Q: How does a nanobody grip a site where greasy leucines and phenylalanines lie among charged lysines and exposed backbone? The target is a calponin-homology (CH) domain-containing protein from amniotes.

Target sequence: MNPEEQIVTWLISLGVLNSPKKIVDDPEGFLKTSLKDGTVLCKLINRLLPGSAEKYCLEPKNEADCISNIEEFLKGCALLKVEVFDPHDLYTGDQFFKVLSTLTAVNKATEGFTLCFAVM

Starting nanobody: QVQLQESGGGLEQAGDSLRLSCAASGLTSSDYDNGWFRQAPGKEREFVAYINSDGLFLYYTNSVKGRFTISRDNAKNTVYLQMNSLKPEDTAVYYCARDKESILRFLRQNPQYWGQGTQVTVSS

In silico complex, binder last:
């Protein structure tokens, strides 16, 4: 399973990303679309560090809302001391490999410890 | 030798405020993250608050959000816990701690350096 498929599987297993109805031919394209507004990422970081992204926009309407959500996620990444990306790397899809690198690092940093934060 | 020394503990009434200090020696503050923990009688030690080395990223346990504020003064090599709206359930020995890695060291209750603790008692 390539890194993009591993990230998709991981996010679905955490319940922050809905399972697609069909096999995904382009996992990177699926992630770009699914993550662009930042809501999935805010749900992710709240699952890993409860309360870390309390003030995110549930229904982003414009670029500013999306960028603000991505920035909330990146604050949680800073707490974990993983390398972060520029919010525009995700929003435009340019440099998306940086986004994948950050998500891989977050997964690795929290592997086996997600259950330890369930009571928080 | 690294030493962390808490101060500012005492007896307070519910609703009052108290500020704890944690002075460090032997290590440069700007390289370290800091946190506060507490241990009530008969209970396990629990995480309270975290601040990263430059002071920009903070994290609190839910029971203290909005009431407690962690801060740092790297020039004085000191970390603070401002405790407002105190409740009897805040009664505990408070420990400061320091580590270079990430918040996960604090949430797993295994930071490298610990203070000796200061008692906070809140009467109703």
């Amino acid at each position: 399973m390539n890194p993009e498929e591993q990230i998709v599987t991981w996010l679905i297993s955490l319940g922050v990303l809905n399972s697609p109805k069909k096999i995904v031919d382009d996992p990177e394209g699926f992630l770009k679309t699914s993550l662009k507004d930042g809501t999935v990422l805010c749900k992710l970081i709240n699952r890993l560090l409860p309360g870390s992204a309390e003030k995110y926009c549930l229904e982003p309407k414009n670029e500013a809302d999306c960028i603000s959500n991505i920035e909330e996620f990146l604050k949680g990444c800073a707490l974990l001391k993983v390398e972060v990306f520029d919010p525009h790397d995700l929003y435009t899809g340019d440099q998306f490999f940086k986004v994948l690198s950050t998500l891989t690092a977050v997964n690795k940093a929290t592997e086996g410890f997600t259950l330890c934060f369930a009571v928080m | 030798q690294v030493q962390l020394q808490e101060s500012g503990g005492g007896l307070e009434q519910a609703g009052d405020s108290l500020r704890l200090s944690c002075a460090a020696s032997g290590l440069t503050s700007s390289d370290y993250d800091n946190g506060w923990f507490r241990q009530a009688p008969g209970k396990e030690r629990e995480f309270v608050a975290y601040i990263n080395s430059d002071g920009l990223f903070l994290y609190y346990t839910n029971s203290v959000k909005g009431r407690f504020t962690i801060s740092r003064d790297n020039a004085k090599n000191t970390v603070y816990l401002q405790m407002n709206s105190l409740k009897p359930e805040d009664t505990a020995v408070y420990y400061c701690a320091r580590d270079k890695e990430s918040i996960l060291r604090f949430l797993r209750q295994n930071p490298q350096y610990w203070g000796q603790g200061t008692q906070v008692t809140v009467s109703s």

A: It must cover nonpolar surface while giving partners to any polar groups it buries. Every structure and binding outcome here is a computed prediction, not a measurement. Numbering runs sequentially along each chain, without an antibody scheme. Each round edits the baseline, the best nanobody so far.

Q: Round one edits CDR3: E to Q at position 101, I to Y at 103 and R to S at 108. What do the originals touch?

A: E101 and I103 hydrogen-bond through their backbones to target K81 and L79, respectively. I103 also rests on L79, and R108 on target F113. The variant underperforms badly in silico, with no reliable pose. Tyrosine may crowd L79, while serine is probably too short for F113.

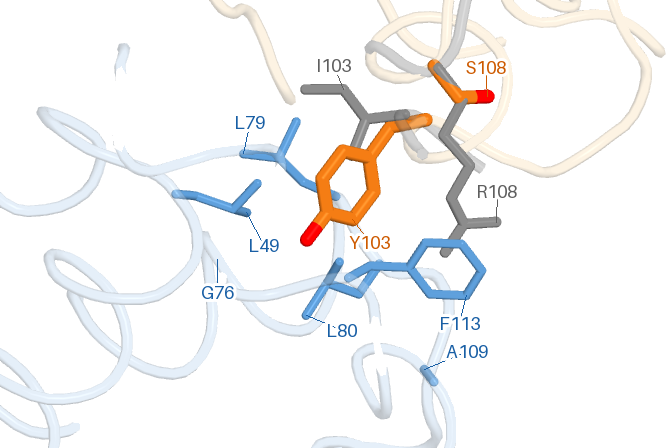
I to Y at 103 and R to S at 108, overlaid on the earlier pose near target L79 and F113, with old side chains gray, new ones orange and target residues blue. The close-ups each come from a single predicted structure, whose polar contacts are dashed; the description keeps to bonds found in a majority of the models.

Q: What about L to W at position 104 and R to F at 108?

A: L104 sits against target L80 and A109, and R108 against F113. In silico, this pair underperforms by far and finds no convincing placement. Tryptophan may be too bulky, though either edit could be responsible.

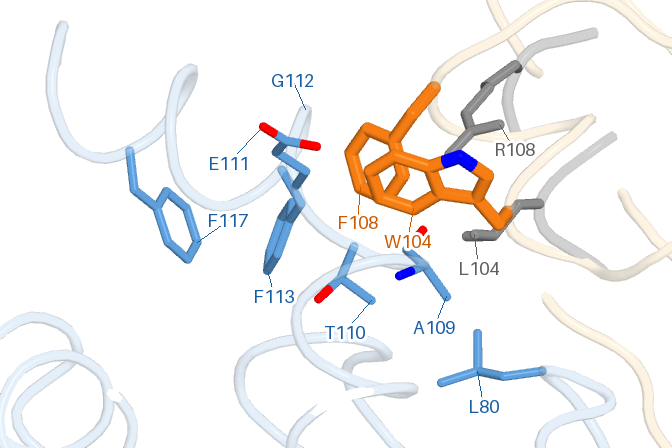
L to W at 104 and R to F at 108, near target L80, A109 and F113.

Q: And S to D at position 102 with L to V at 104?

A: S102 lies against target L80 and K81, and L104 against L80 and A109. The design underperforms heavily in silico, leaving its docking uncertain. Aspartate may be costly to bury, and valine may fall short.

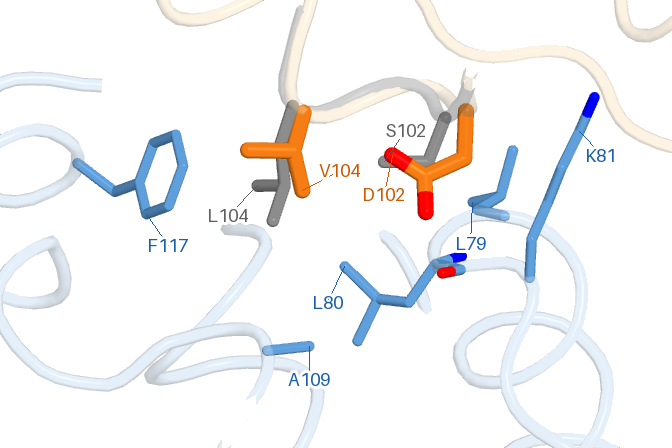
S to D at 102 and L to V at 104, overlaid on the earlier pose near target L80, K81 and A109.

Q: Round four combines D to L at position 33, F to D at 57, Y to L at 59 and L to V at 104.

A: D33, in CDR1, salt-bridges target K81. In CDR2, F57 covers target A78 and L79, while Y59 spans L49, P50, S52 and L79 and hydrogen-bonds to P50's backbone. L104 meets target L80 and A109. This underperforms severely in silico. No dependable pose emerges, plausibly because a charge pair and both rings vanish together.

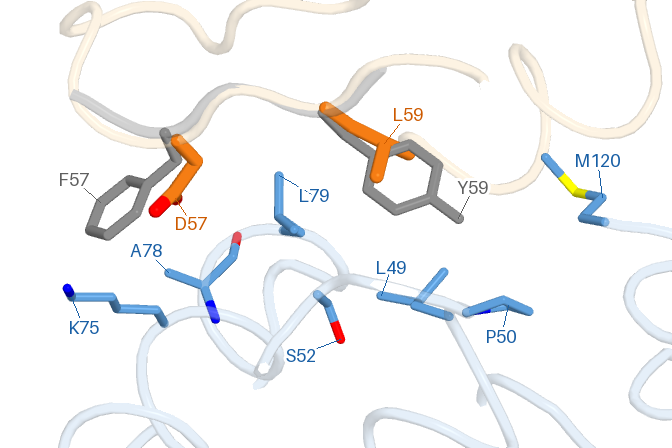
F to D at 57 and Y to L at 59, overlaid on the earlier pose near target P50, A78 and L79.

Q: What follows from N to R at position 52 and F to Y at 57?

A: N52 has no stable contact, and F57 covers target A78 and L79. The pair outperforms the baseline in silico and is carried forward. R52 hydrogen-bonds to the backbone of target A78 and leans on K81, while Y57 also meets target K75. Arginine's reach probably lets it satisfy a carbonyl that asparagine misses.

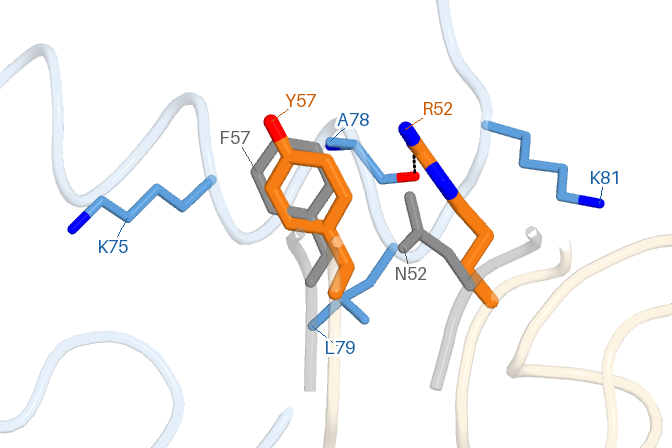
N to R at 52 and F to Y at 57, near target K75, A78, L79 and K81.

Q: Next come N to D at position 34, R to N at 52, Y to F at 57 and K to R at 100.

A: N34 lacks a regular partner, R52 engages target A78 and K81, Y57 covers K75, A78 and L79, and K100's backbone bonds to K81. The set underperforms in silico. Positions 57 and 100 keep their contacts, but N52 makes none and D34 adds none. Binder Y59 also loses target L79, and E101 its bond to K81. Losing the arginine likely contributes.

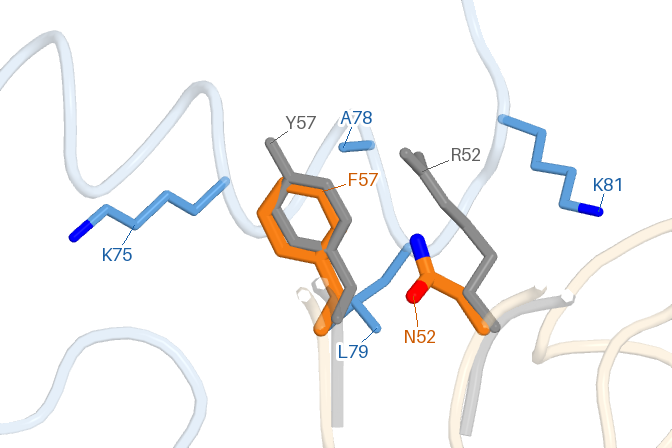
R to N at 52 and Y to F at 57, near target K75, A78, L79 and K81.

Q: Consider D to S at position 33, Y to R at 57, Y to V at 59 and Q to L at 109.

A: D33 pairs with target K81, the tyrosines cover the target around L79 and P50, and Q109 has no lasting contact. In silico the variant underperforms by a wide margin, without a credible pose. Stripping out the rings and salt bridge may leave too little grip.

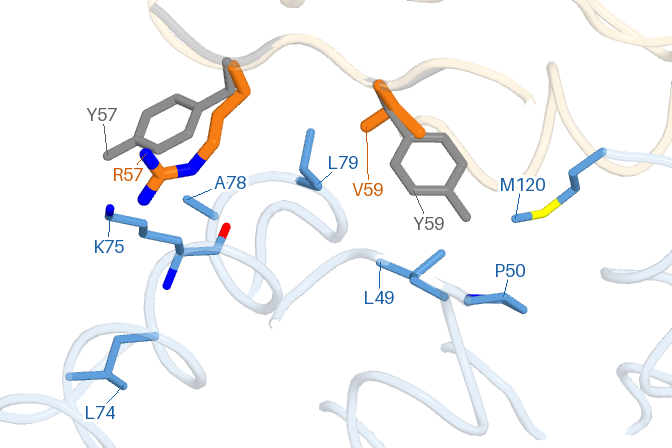
Y to R at 57 and Y to V at 59, overlaid on the earlier pose near target P50, K75 and L79.

Q: How about Y to F at position 57, S to F at 102 and I to E at 103?

A: Y57 touches target K75, A78 and L79, S102 touches L80 and K81, and I103 holds L79. These edits greatly underperform in silico, and placement becomes unreliable. F57 is compatible with earlier poses, so suspicion falls on bulk at 102 or charge at 103.

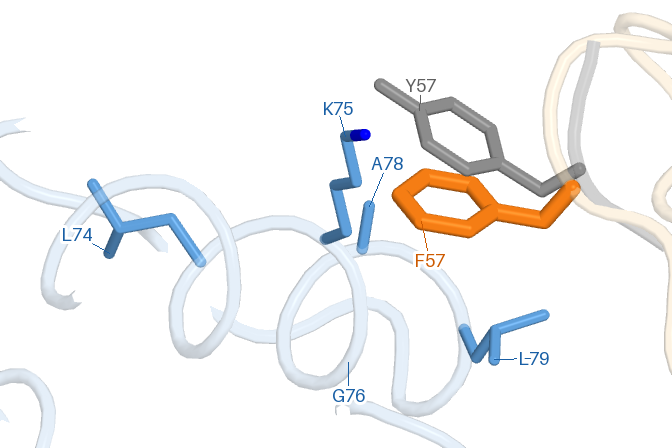
Y to F at 57, overlaid on the earlier pose near target K75, A78 and L79.

Q: Round nine has D to W at position 33, Y to D at 57 and K to W at 100.

A: D33 and K100's backbone both hold target K81, and Y57 lies over K75, A78 and L79. The result underperforms sharply in silico, with no trustworthy complex. Tryptophan cannot replace a salt bridge, and aspartate probably suits the nonpolar patch poorly.

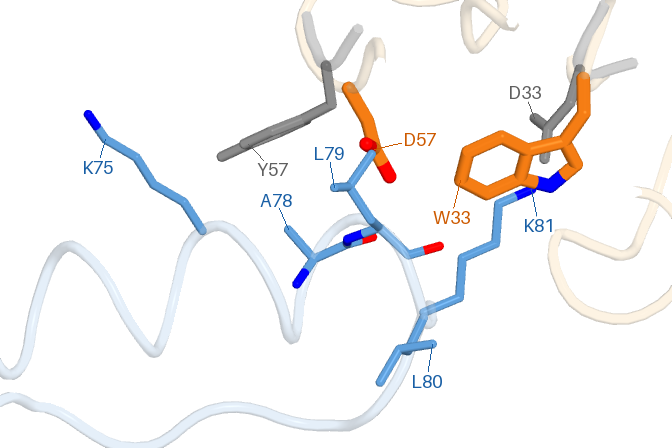
D to W at 33 and Y to D at 57, overlaid on the earlier pose near target L79 and K81.

Q: What of Y to E at position 50 and Y to S at 59?

A: Both tyrosines touch target L79, and Y59 also engages L49 and P50. Their replacement underperforms drastically in silico and yields no settled pose. Smaller polar side chains presumably leave those leucines poorly covered.

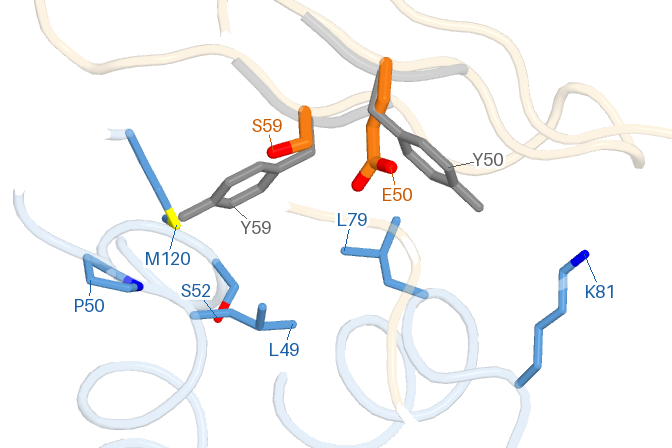
Y to E at 50 and Y to S at 59, overlaid on the earlier pose near target L49, P50 and L79.

Q: And Y to F at position 57 with L to I at 104?

A: Y57 covers target K75, A78 and L79, while L104 now meets L80, A109 and F113. In silico, the pair underperforms. F57 keeps the same neighbors, but I104 loses target A109. Earlier branching may fit less well, although the missing hydroxyl at 57 could also matter.

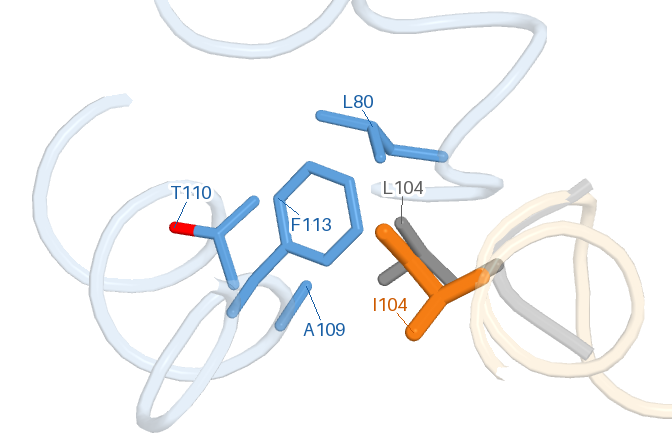
L to I at 104, near target L80, A109 and F113.

Q: Round twelve pairs R to A at position 52 with L to S at 104.

A: R52 engages target A78 and K81, and L104 meets L80, A109 and F113. This underperforms steeply in silico, with no clear docking. Both replacements are probably too short to preserve those interactions.

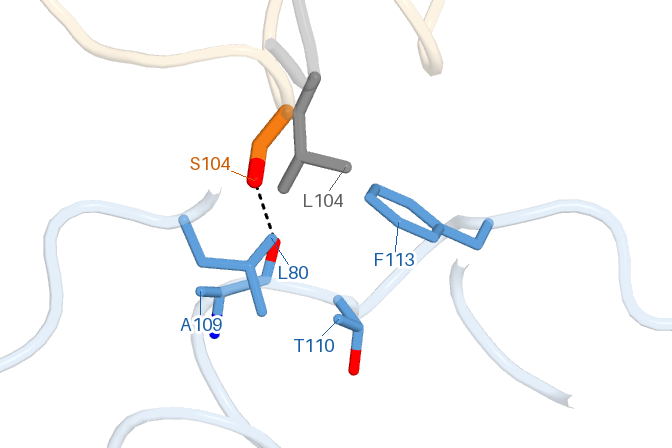
L to S at 104, near target L80, A109 and F113.

Q: Now take S to A at position 29, N to D at 34, L to T at 58 and R to Y at 108.

A: S29 and N34 have no consistent contacts, L58 grazes target L79, and R108 rests on F113. The combination outperforms in silico and becomes the baseline. Y108 meets target F113 and F117 and hydrogen-bonds to L48's backbone, while the other edited positions gain nothing. Binder Q109 picks up target F113, and I103 gains L49 but loses its backbone bond to L79. A ring among rings, with a partnered hydroxyl, is the likeliest explanation, though that edit isn't isolated.

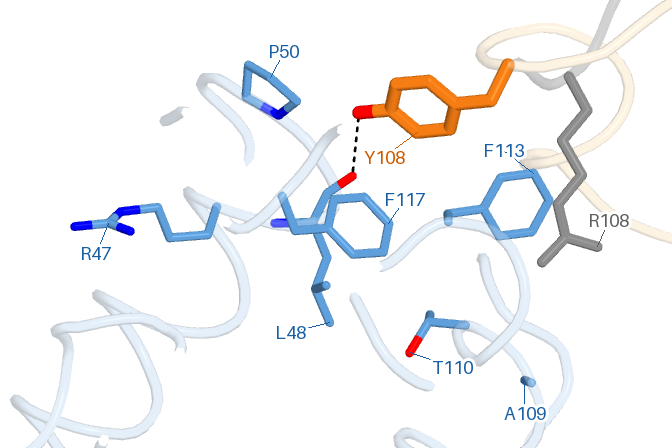
R to Y at 108, near target L48, F113 and F117.

Q: What about D to E at position 33, Y to W at 57, T to Y at 58 and Q to F at 109?

A: D33 pairs with target K81, Y57 covers A78 and L79, T58 brushes L79, and Q109 touches F113. The variant underperforms dramatically in silico and lacks a believable pose. Every side chain grows, so crowding is plausible.

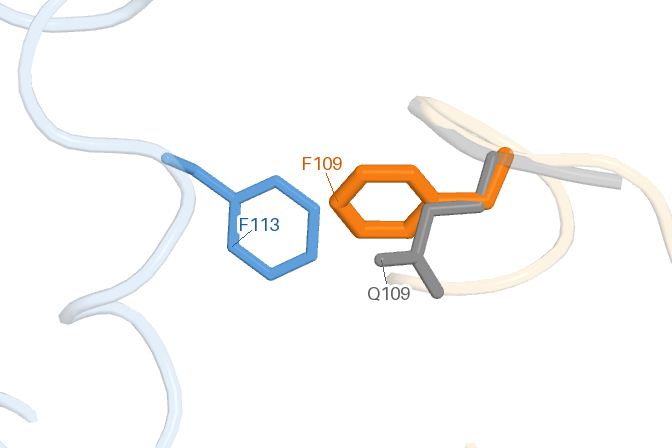
Q to F at 109, overlaid on the earlier pose near target F113.

Q: Then Y to H at position 50, K to G at 100 and I to V at 103?

A: Y50 rests on target L79, K100's backbone bonds to K81, and I103 touches L49 and L79. This trio outperforms in silico and is kept. H50 only skims L79, G100 and V103 preserve their predecessors' contacts, and binder R52 settles against target A78. The contacts don't clearly explain the gain, though removing a positive charge near K81 might help.

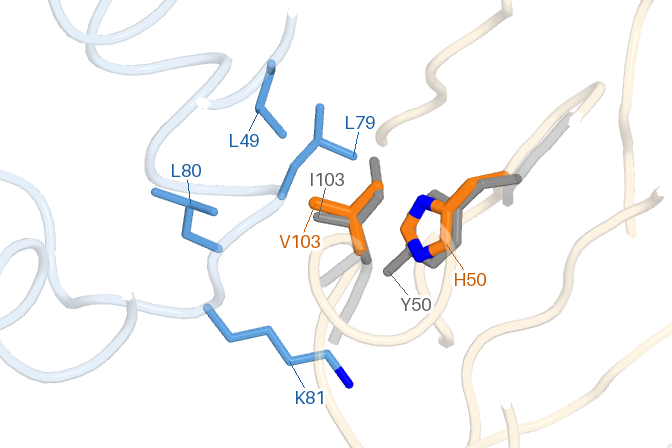
Y to H at 50 and I to V at 103, near target L49, L79 and K81.

Q: How do R to H at position 105 and L to I at 107 fare?

A: R105 has no persistent partner, and L107 grazes target L48 and L49. The variant roughly matches the baseline in silico and isn't adopted. H105 meets target F113, I107 brushes L49, and binder Y108 gains target C116, apparently to little effect.

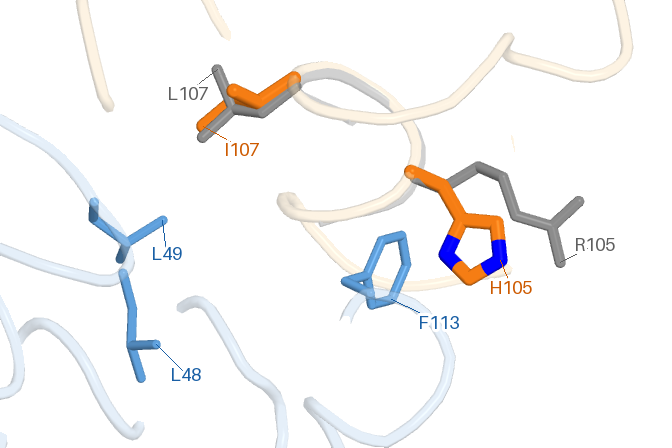
R to H at 105 and L to I at 107, near target L48, L49 and F113.

Q: And R to H at position 105 with N to E at 110?

A: Neither original touches the target consistently. In silico it is about a tie, so the baseline stays. H105 skims target F113, E110 finds no partner, and Y108 again reaches target C116. These positions seem peripheral.

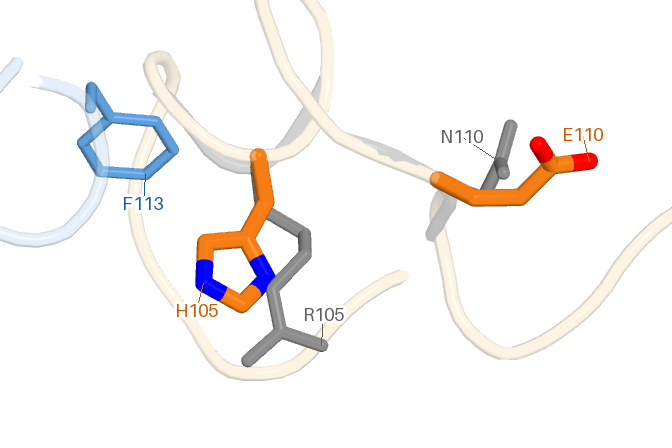
R to H at 105 and N to E at 110, near target F113.

Q: Which design comes out best?

A: The one combining rounds five, thirteen and fifteen. It far outperforms the start in silico, with a confidently predicted interface.

Final nanobody: QVQLQESGGGLEQAGDSLRLSCAASGLTASDYDDGWFRQAPGKEREFVAHIRSDGLYTYYTNSVKGRFTISRDNAKNTVYLQMNSLKPEDTAVYYCARDGESVLRFLYQNPQYWGQGTQVTVSS

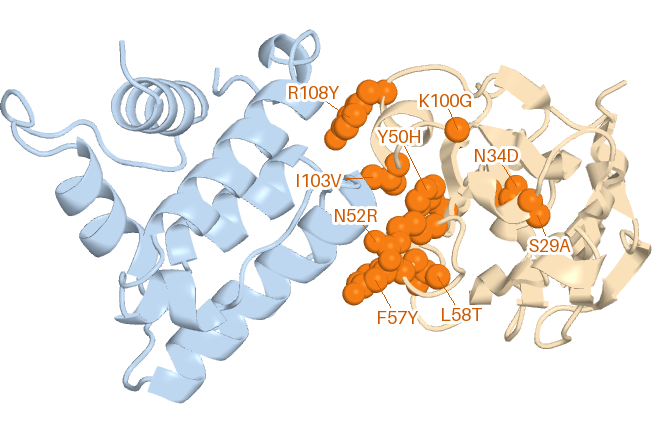
The final complex, with the target pale blue, the binder pale orange and side chains that differ from the start as orange spheres.

Q: What does this target want from a binder?

A: The predictions favor binder D33 pairing with target K81, which the backbone at 100 and 101 also holds, and a long donor, R52, reaching target A78's backbone. They favor tyrosines at 57, over target A78 and L79, and at 59, over L49, P50 and L79. In CDR3 they favor a small S102, a compact aliphatic V103 against target L49 and L79, and L104 against L80, T110 and F113. Y108 adds a ring beside target F113 and F117 and a hydrogen bond to L48.

They disfavor losing the salt bridge or Y59, placing charge at 57, 102 or 103, adding bulk at 102 through 104, and shortening L104. Because edits always come in groups, each individual preference remains an inference.